User: How does this antibody Fv sit on its target, a secreted protein?

Target: MRSARQAPDAQHSTACVEQAEETVKELREALATAGIKLPTLRIDPATLARESPCPLVELGRCSVETAARLAAVLR

Starting Fv: VH: QVELVQSGAEVKKPGESLKISCKGSGYTFTSYWIGWVRQAPGKGLEWMGEINPGVGVTEYSPSFQGQVTISADKSISTAYLQWSSLKASDTAMYYCARDYENLLLYDYWGQGTLVTVSS VL: DIALTQPASVSGSPGQSITISCTGTSSDVEYLDFVSWYQQHPGKAPKLMIYELSKRASGVSNRFSGSKSGNTASLTISGLQAEDEADYYCSSPGSDEVHLVFGGGTKLTVL

Predicted complex (target, then binder):
């Protein structure tokens, strides 16, 4: 059991945030290529607001029709 | 640099057809949706619809569904807005705009095309 | 379907702060996280100022900020300048997240 806690250093958190930003951009480009619109896709604001963030991606909401199109592309 | 250049102003009579254009340059045309926005004289902005030029999928505002046709020719990086029969109420400024990353966010706009429909 | 209501006009003096409101008709307030603001000078195309409620577009002065409270998103312009005189529109994805809804627009006059 460790008794001391160290937040990830600023360089580690910066790298995580930059990777999340790059990944979301790549995902948006891939969705555009497939004709899929997810206008509420973003980096999850709750996990981004942490002291030393390594955030999650929030895929957001879409219509049933959009979800069906996405399912068809993934098959 | 990203640029959207629209076709010139039009003066038309009711019942005539019209096709106006929006040419994109300085970016990968097929990677971004292109939207069309109407602004009647002295009025606000109205979203008409948008097209993904890569796959040809269009989405229309319910208010404009069946009233206009949105299309694109990706071989010349051009989107179009078309009427089969103009009405006087179609008098407006028409903007095209690039949808940033599929977010329904228009980061670059054309200069506008003024369409005047009068007897 | 949602509608975005803005005041028809607001005014302020140089150096003051002003706020333009954008009130939704739905009790579902999650869509306010995706409000954008556009500035339009007479005879010009609109310009994106704020997106995702509070993020400034590239090159936009930090005098422009966005926030929300309850069912209302707000654009605040601090240190008001003559060139801020323009029409301002809020926008949001519609309830189906396929179409875009614009507010009716607010004319800002700098006195």
């Amino acid at each position: 059991m460790r008794s001391a806690r160290q937040a990830p250093d600023a360089q580690h958190s910066t790298a995580c945030v930059e990777q999340a930003e790059e990944t979301v951009k790549e995902l948006r480009e891939a969705l555009a290529t497939a004709g899929i619109k997810l206008p509420t896709l973003r980096i999850d604001p709750a996990t981004l607001a942490r002291e030393s963030p390594c955030p999650l991606v929030e895929l957001g909401r879409c219509s049933v029709e959009t979800a069906a199109r996405l399912a068809a592309v993934l098959r | 640099q990203v640029e959207l250049v629209q076709s010139g102003a039009e003066v038309k009579k009711p019942g005539e057809s019209l096709k106006i254009s929006c040419k994109g340059s300085g970016y990968t045309f097929t990677s971004y949706w292109i939207g069309w926005v109407r602004q009647a004289p002295g009025k606000g902005l109205e979203w008409m619809g948008e097209i993904n030029p890569g796959v040809g999928v269009t989405e229309y505002s319910p208010s404009f569904q069946g009233q206009v046709t949105i299309s694109a020719d990706k071989s010349i990086s051009t989107a179009y807005l078309q009427w089969s029969s103009l009405k006087a109420s179609d008098t407006a400024m028409y903007y095209c705009a690039r949808d940033y990353e599929n977010l329904l966010l228009y980061d670059y706009w054309g200069q506008g095309t003024l369409v005047t429909v009068s007897s | 379907d949602i509608a975005l209501t803005q005041p028809a006009s607001v005014s302020g003096s140089p150096g003051q702060s002003i706020t333009i409101s954008c009130t939704g008709t739905s009790s579902d307030v999650e869509y306010l996280d995706f409000v954008s603001w556009y500035q339009q000078h007479p005879g010009k195309a609109p310009k994106l100022m704020i997106y995702e409620l509070s993020k400034r577009a590239s090159g936009v002065s930090n005098r422009f900020s966005g926030s929300k409270s309850g069912n209302t998103a707000s654009l605040t312009i601090s240190g008001l300048q003559a060139e801020d005189e323009a029409d301002y529109y809020c926008s949001s994805p519609g309830s189906d997240e396929v179409h875009l809804v614009f507010g009716g627009g607010t004319k800002l006059t700098v006195l």

Expert: Binder residues carry VH or VL, numbered sequentially along each chain; unprefixed residues are the target's. Salt bridges join VH E50 to K37, VH E59 to R69, VH E101 to R28, VL D28 and VL E97 to R61, and VL D33 and VL E52 to R42. Nonpolar side chains cover K37 and P39. Every structure, gain, loss and tie here is computed, not measured.

User: VH V55 grazes T33 through G35, and VL E52 pairs with R42. What about VH V55Y + VL E52G?

Expert: That is expected to hurt. VH Y55 fits more closely, but VL G52 leaves R42, probably the greater cost.

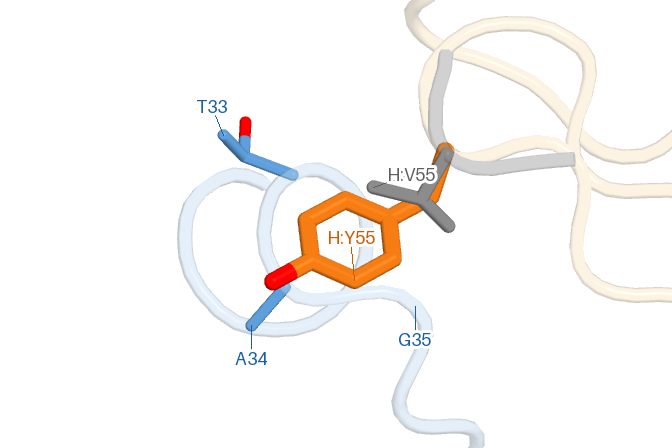
VH V55Y beside T33, A34 and G35, with the old side chain gray, the new orange and the target blue. Dashes in these pictures mark polar contacts in a single prediction; some don't hold up in repeat predictions, and the text doesn't count them.

User: And VH L103R + VL E30G + VL E97D? VH L103 meets R28 and P39, VL E30 has no steady partner, and VL E97 engages P39, T40 and R61.

Expert: This mutant is more likely to bind, by the model, and becomes the incumbent. VL D97 rests against P39 and C62 and hydrogen-bonds to T66 and the S63 backbone. That may offset placing VH R103 against the similarly charged R28.

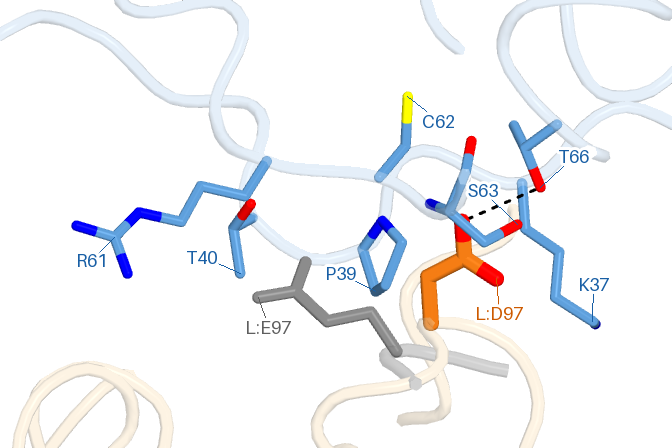
VL E97D near P39, C62, S63 and T66.

User: What of VL D97N + VL V98W, changing that aspartate and a valine touching K37?

Expert: Little change is expected, so the incumbent stays. VL N97 hydrogen-bonds to T40 and the R61 backbone, and VL W98's backbone bonds to K37, perhaps an even trade.

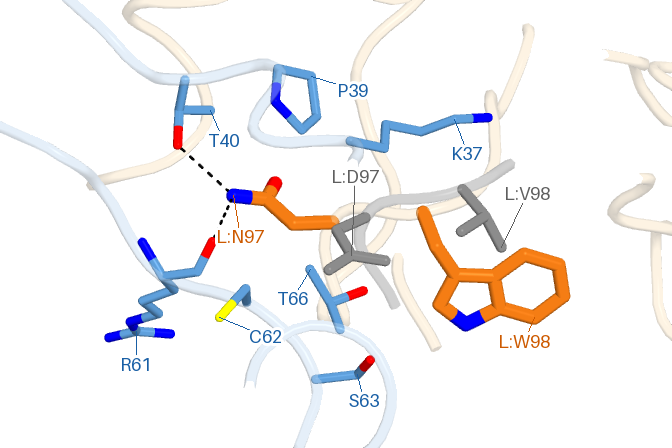
VL D97N + VL V98W near K37, T40 and R61.

User: Take VH E59W + VH E101S + VH R103D + VL P93W. The originals meet R69, R28, R28 and P39, respectively.

Expert: Binding is less likely, by the model. All four keep their neighbours, VH D103 only faintly, but salt bridges to R69 and R28 disappear, a plausible cause.

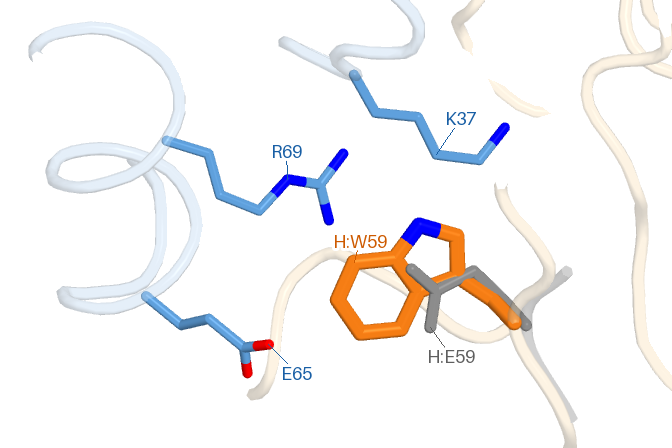
VH E59W near K37, E65 and R69.

User: VH W33 and VH E50 hold K37, while VL D97 bonds to S63 and T66. How does VH W33N + VH E50W + VL D97Y fare?

Expert: It is expected to hurt. VH N33 hardly reaches K37, VH W50 touches it without a countercharge, and VL Y97 lies against T40 and R61. Lost packing and polar bonds may both matter.

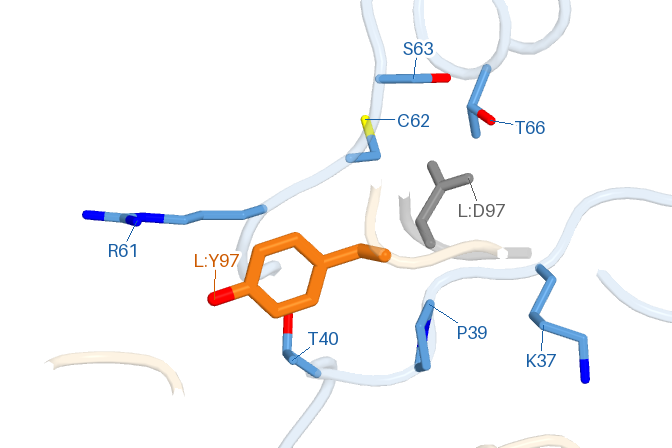
VL D97Y near T40, R61, S63 and T66.

User: And VH E59T + VH R103L + VL F34W, at contacts with R69, R28, and T40 plus R42?

Expert: By the model, binding is far less likely. The Fv cannot be placed reliably, so no contacts explain why.

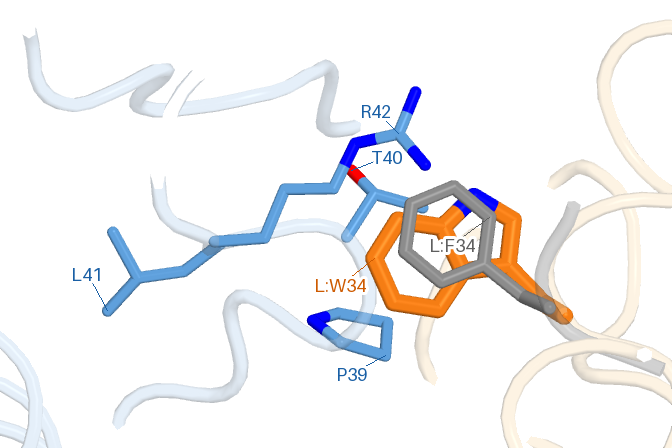
VL F34W near T40 and R42.

User: VH W33 covers G35 and K37; VH V55 skims T33 and G35. What about VH W33Y + VH V55I?

Expert: These swaps are expected to help and are carried forward. VH Y33 stays against K37, and VH I55 brushes A32 through G35. New hydrogen bonds, from VH N102 to K37 and VL D97 to S63, may explain the gain.

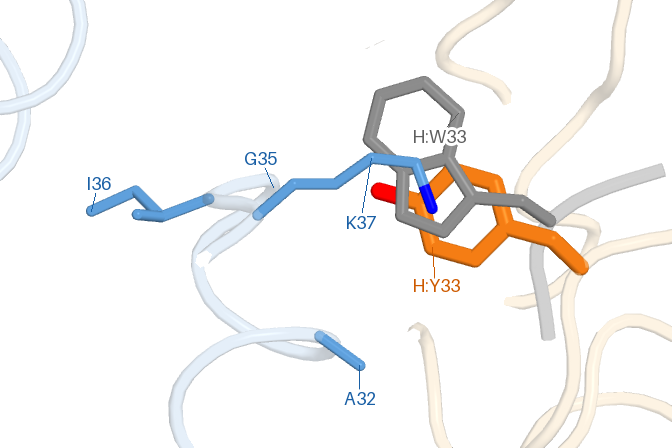
VH W33Y near G35 and K37.

User: Consider VH Y33G + VL D96E + VL D97N. The tyrosine meets K37, and both aspartates meet S63 and T66, VL D96 lightly.

Expert: The model makes this less likely to bind. VH G33 loses K37, VL E96 grazes S63, and VL N97 switches to T40 and R61. That asparagine is tolerated in an earlier mutant, so suspicion leans toward the glycine.

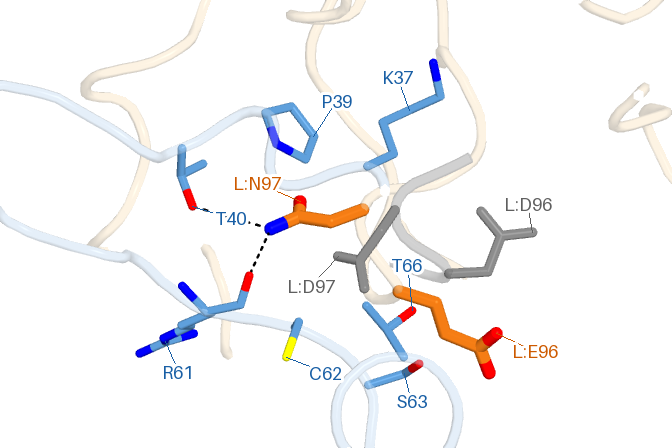
VL D96E + VL D97N near T40, R61, S63 and T66.

User: What about VH Y33N + VH I55V + VH R103G, which sit by K37, A32 through G35, and R28?

Expert: They are expected to hurt. The pose moves: VH V55 meets E29, VH N33 skims K37, and VH G103 skims P39. VH E101 loses its R28 salt bridge, suggesting that smaller side chains hold the original placement poorly.

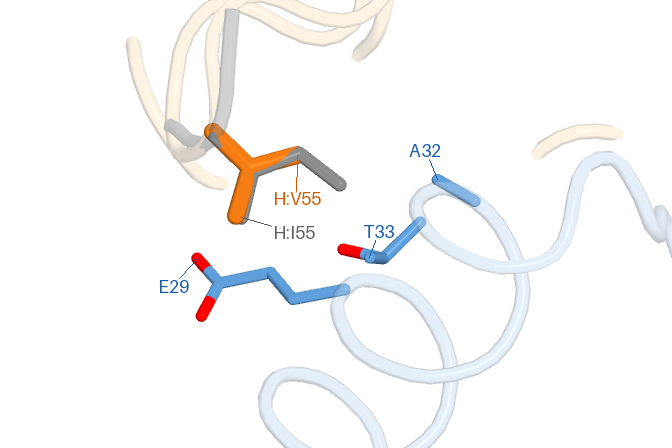
VH I55V near E29, A32 and T33, with the old binder overlaid on the new pose.

User: And VH Y32H + VH G56S + VH V57L + VL H99S, where no original residue steadily touches the target?

Expert: Binding becomes more likely, by the model, making this the incumbent. Only VH L57 makes steady contact, at G35, while VH N102 now bonds to K37 through its backbone. Leucine's extra reach may contribute, though no swap is isolated.

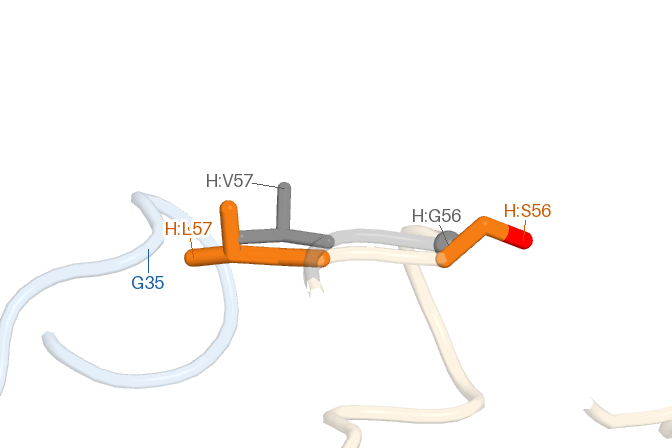
VH G56S + VH V57L near G35.

User: How about VH E50R + VH E59D + VL D28T, at the salt bridges to K37, R69 and R61?

Expert: That is expected to hurt badly, and no dependable pose emerges. Arginine may repel K37, while threonine cannot balance R61's charge.

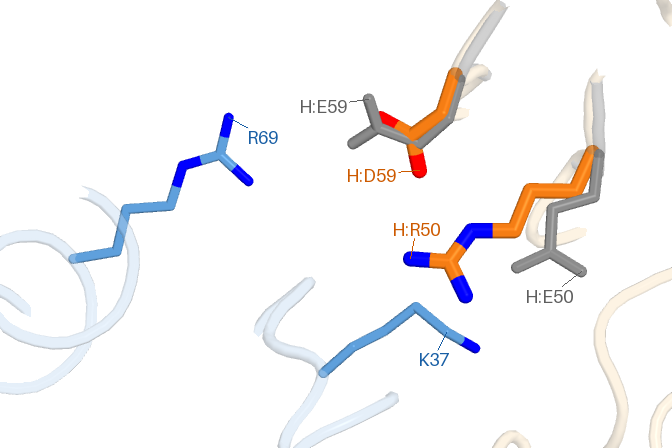
VH E50R + VH E59D near K37 and R69, overlaid on the earlier design's pose.

User: VH Y33 leans on K37, and VH E50 pairs with its charge. What does VH Y33Q + VH E50Q do?

Expert: The model sees about a tie, leaving the incumbent in place. VH Q50 only grazes K37, but VH Q33 hydrogen-bonds to it, possibly compensating.

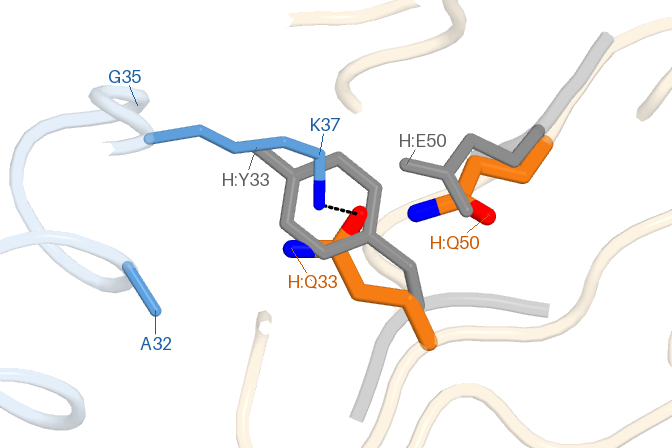
VH Y33Q + VH E50Q near A32, G35 and K37.

User: Take VH D99R + VH R103L + VL Y31L + VL D96S. In order, the originals salt-bridge K37, touch R28, cover T40 and R61, and brush S63 and T66.

Expert: This is far less likely to bind, by the model. Its placement is uncertain, so repulsion between VH R99 and K37 is only a guess.

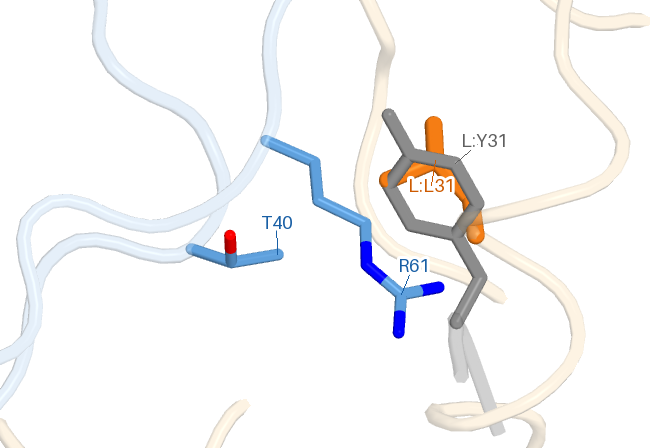
VL Y31L near T40 and R61.

User: And VH L57F + VH R103K + VL D97G, at contacts with G35, R28 and the patch around S63?

Expert: They are expected to hurt greatly. Both VH positions keep their contacts, but VL G97 gives up the S63 and T66 bonds, and VH D99 and VH N102 lose their bonds to K37. Those losses probably add up.

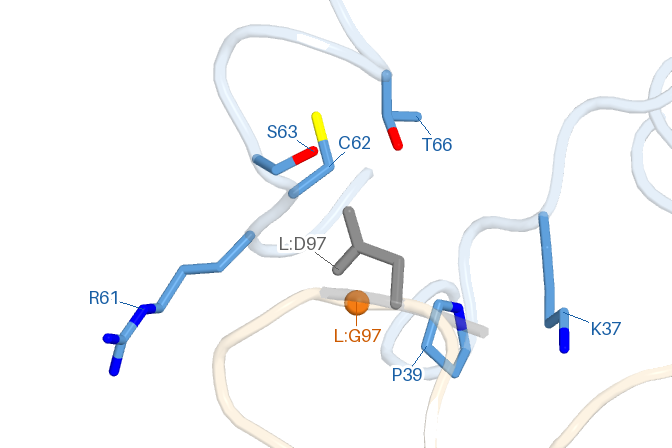
VL D97G near P39, S63 and T66.

User: VH I55 lightly touches A32 through G35, as VL V98 does K37. What of VH I55S + VL V98D?

Expert: Modelled binding is less likely. The Fv shifts, VH S55 loses contact, and VH D99's salt bridge breaks. VL D98 bonds to K37 and S63 but approaches E65, which may repel it.

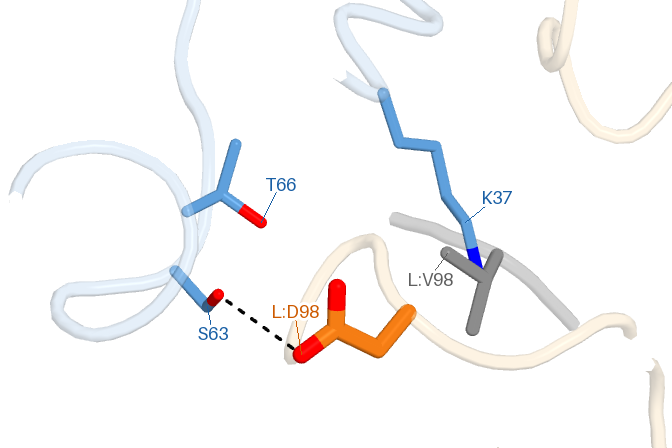
VL V98D near K37, S63 and T66.

User: Consider VH N52V + VH I55V + VH E101D + VL Y31W. In order, the originals bond to A32's backbone, skim A32 through G35, salt-bridge R28, and cover T40 and R61.

Expert: The set is expected to hurt severely. VH V52 and VL W31 disengage, VH V55 only grazes T33, and VH D101 touches R28 without bridging. Valine's side chain cannot hydrogen-bond, and aspartate may be too short.

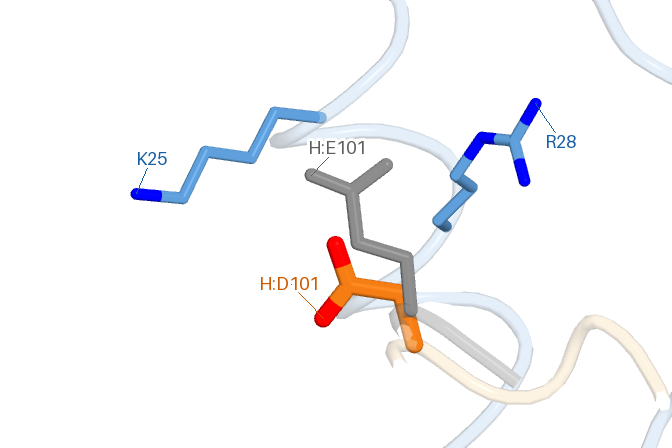
VH E101D near K25 and R28.

User: And VH E101W + VH N102D + VH L104Y + VL F34S? The glutamate pairs with R28, the next two meet K37, and the phenylalanine covers T40 and R42.

Expert: By the model, this mutant is much less likely to bind. VH W101 spreads over K25, R28 and E29, and VH Y104 over K37 and P39, but VH D102 and VL S34 make only glancing contact. Added bulk apparently cannot replace the lost salt bridge, hydrogen bond and aromatic cover.

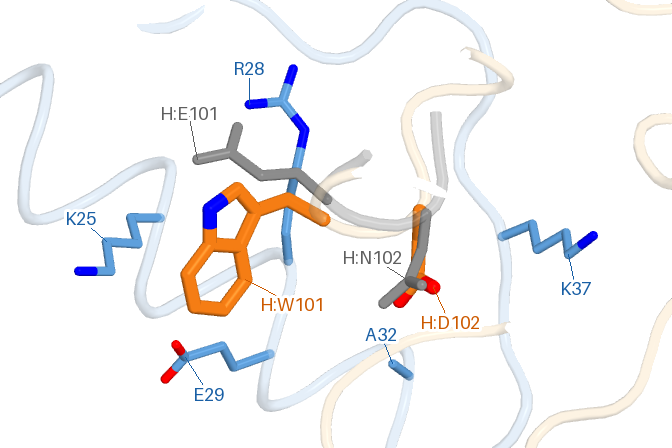
VH E101W + VH N102D near K25, R28, E29 and K37.

User: Which design comes out best, and what does this target want?

Expert: The best carries VH Y32H + VH W33Y + VH V55I + VH G56S + VH V57L + VH L103R + VL E30G + VL E97D + VL H99S. By the model it is far more likely to bind than the start, with moderate confidence in the interface.

Final Fv: VH: QVELVQSGAEVKKPGESLKISCKGSGYTFTSHYIGWVRQAPGKGLEWMGEINPGISLTEYSPSFQGQVTISADKSISTAYLQWSSLKASDTAMYYCARDYENRLLYDYWGQGTLVTVSS VL: DIALTQPASVSGSPGQSITISCTGTSSDVGYLDFVSWYQQHPGKAPKLMIYELSKRASGVSNRFSGSKSGNTASLTISGLQAEDEADYYCSSPGSDDVSLVFGGGTKLTVL

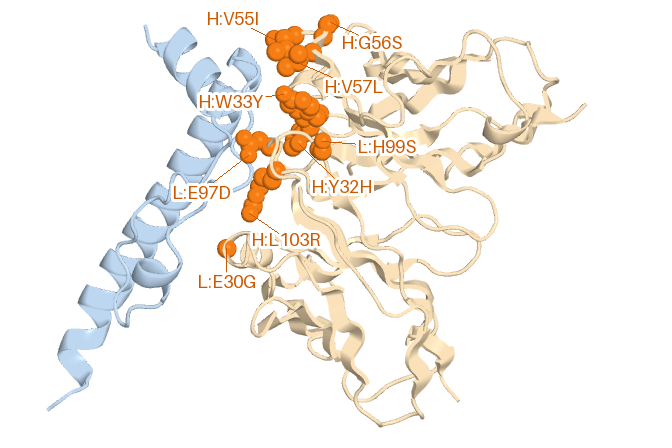
The final complex, with the target pale blue, the binder pale orange and changed side chains as orange spheres.

The predictions favor acids facing the target's basic residues: VH E50 and VH D99 at K37, VH E101 at R28, VH E59 at R69, VL D28 at R61 and VL D33 at R42. VH R103 beside R28 is an unexplained exception.

They also favor short hydrogen-bonding residues at VH N52, VH N102 and VL D97, aromatic cover from VH Y33, VL Y31 and VL F34, and nonpolar contact from VH L57, VH L104 and VL P93. Amides that find new hydrogen bonds can be tolerated.

They argue against positive charge facing K37, an acid near E65, and shrinking contact residues to glycine. Because every mutant combines swaps, these preferences for single positions remain inferences.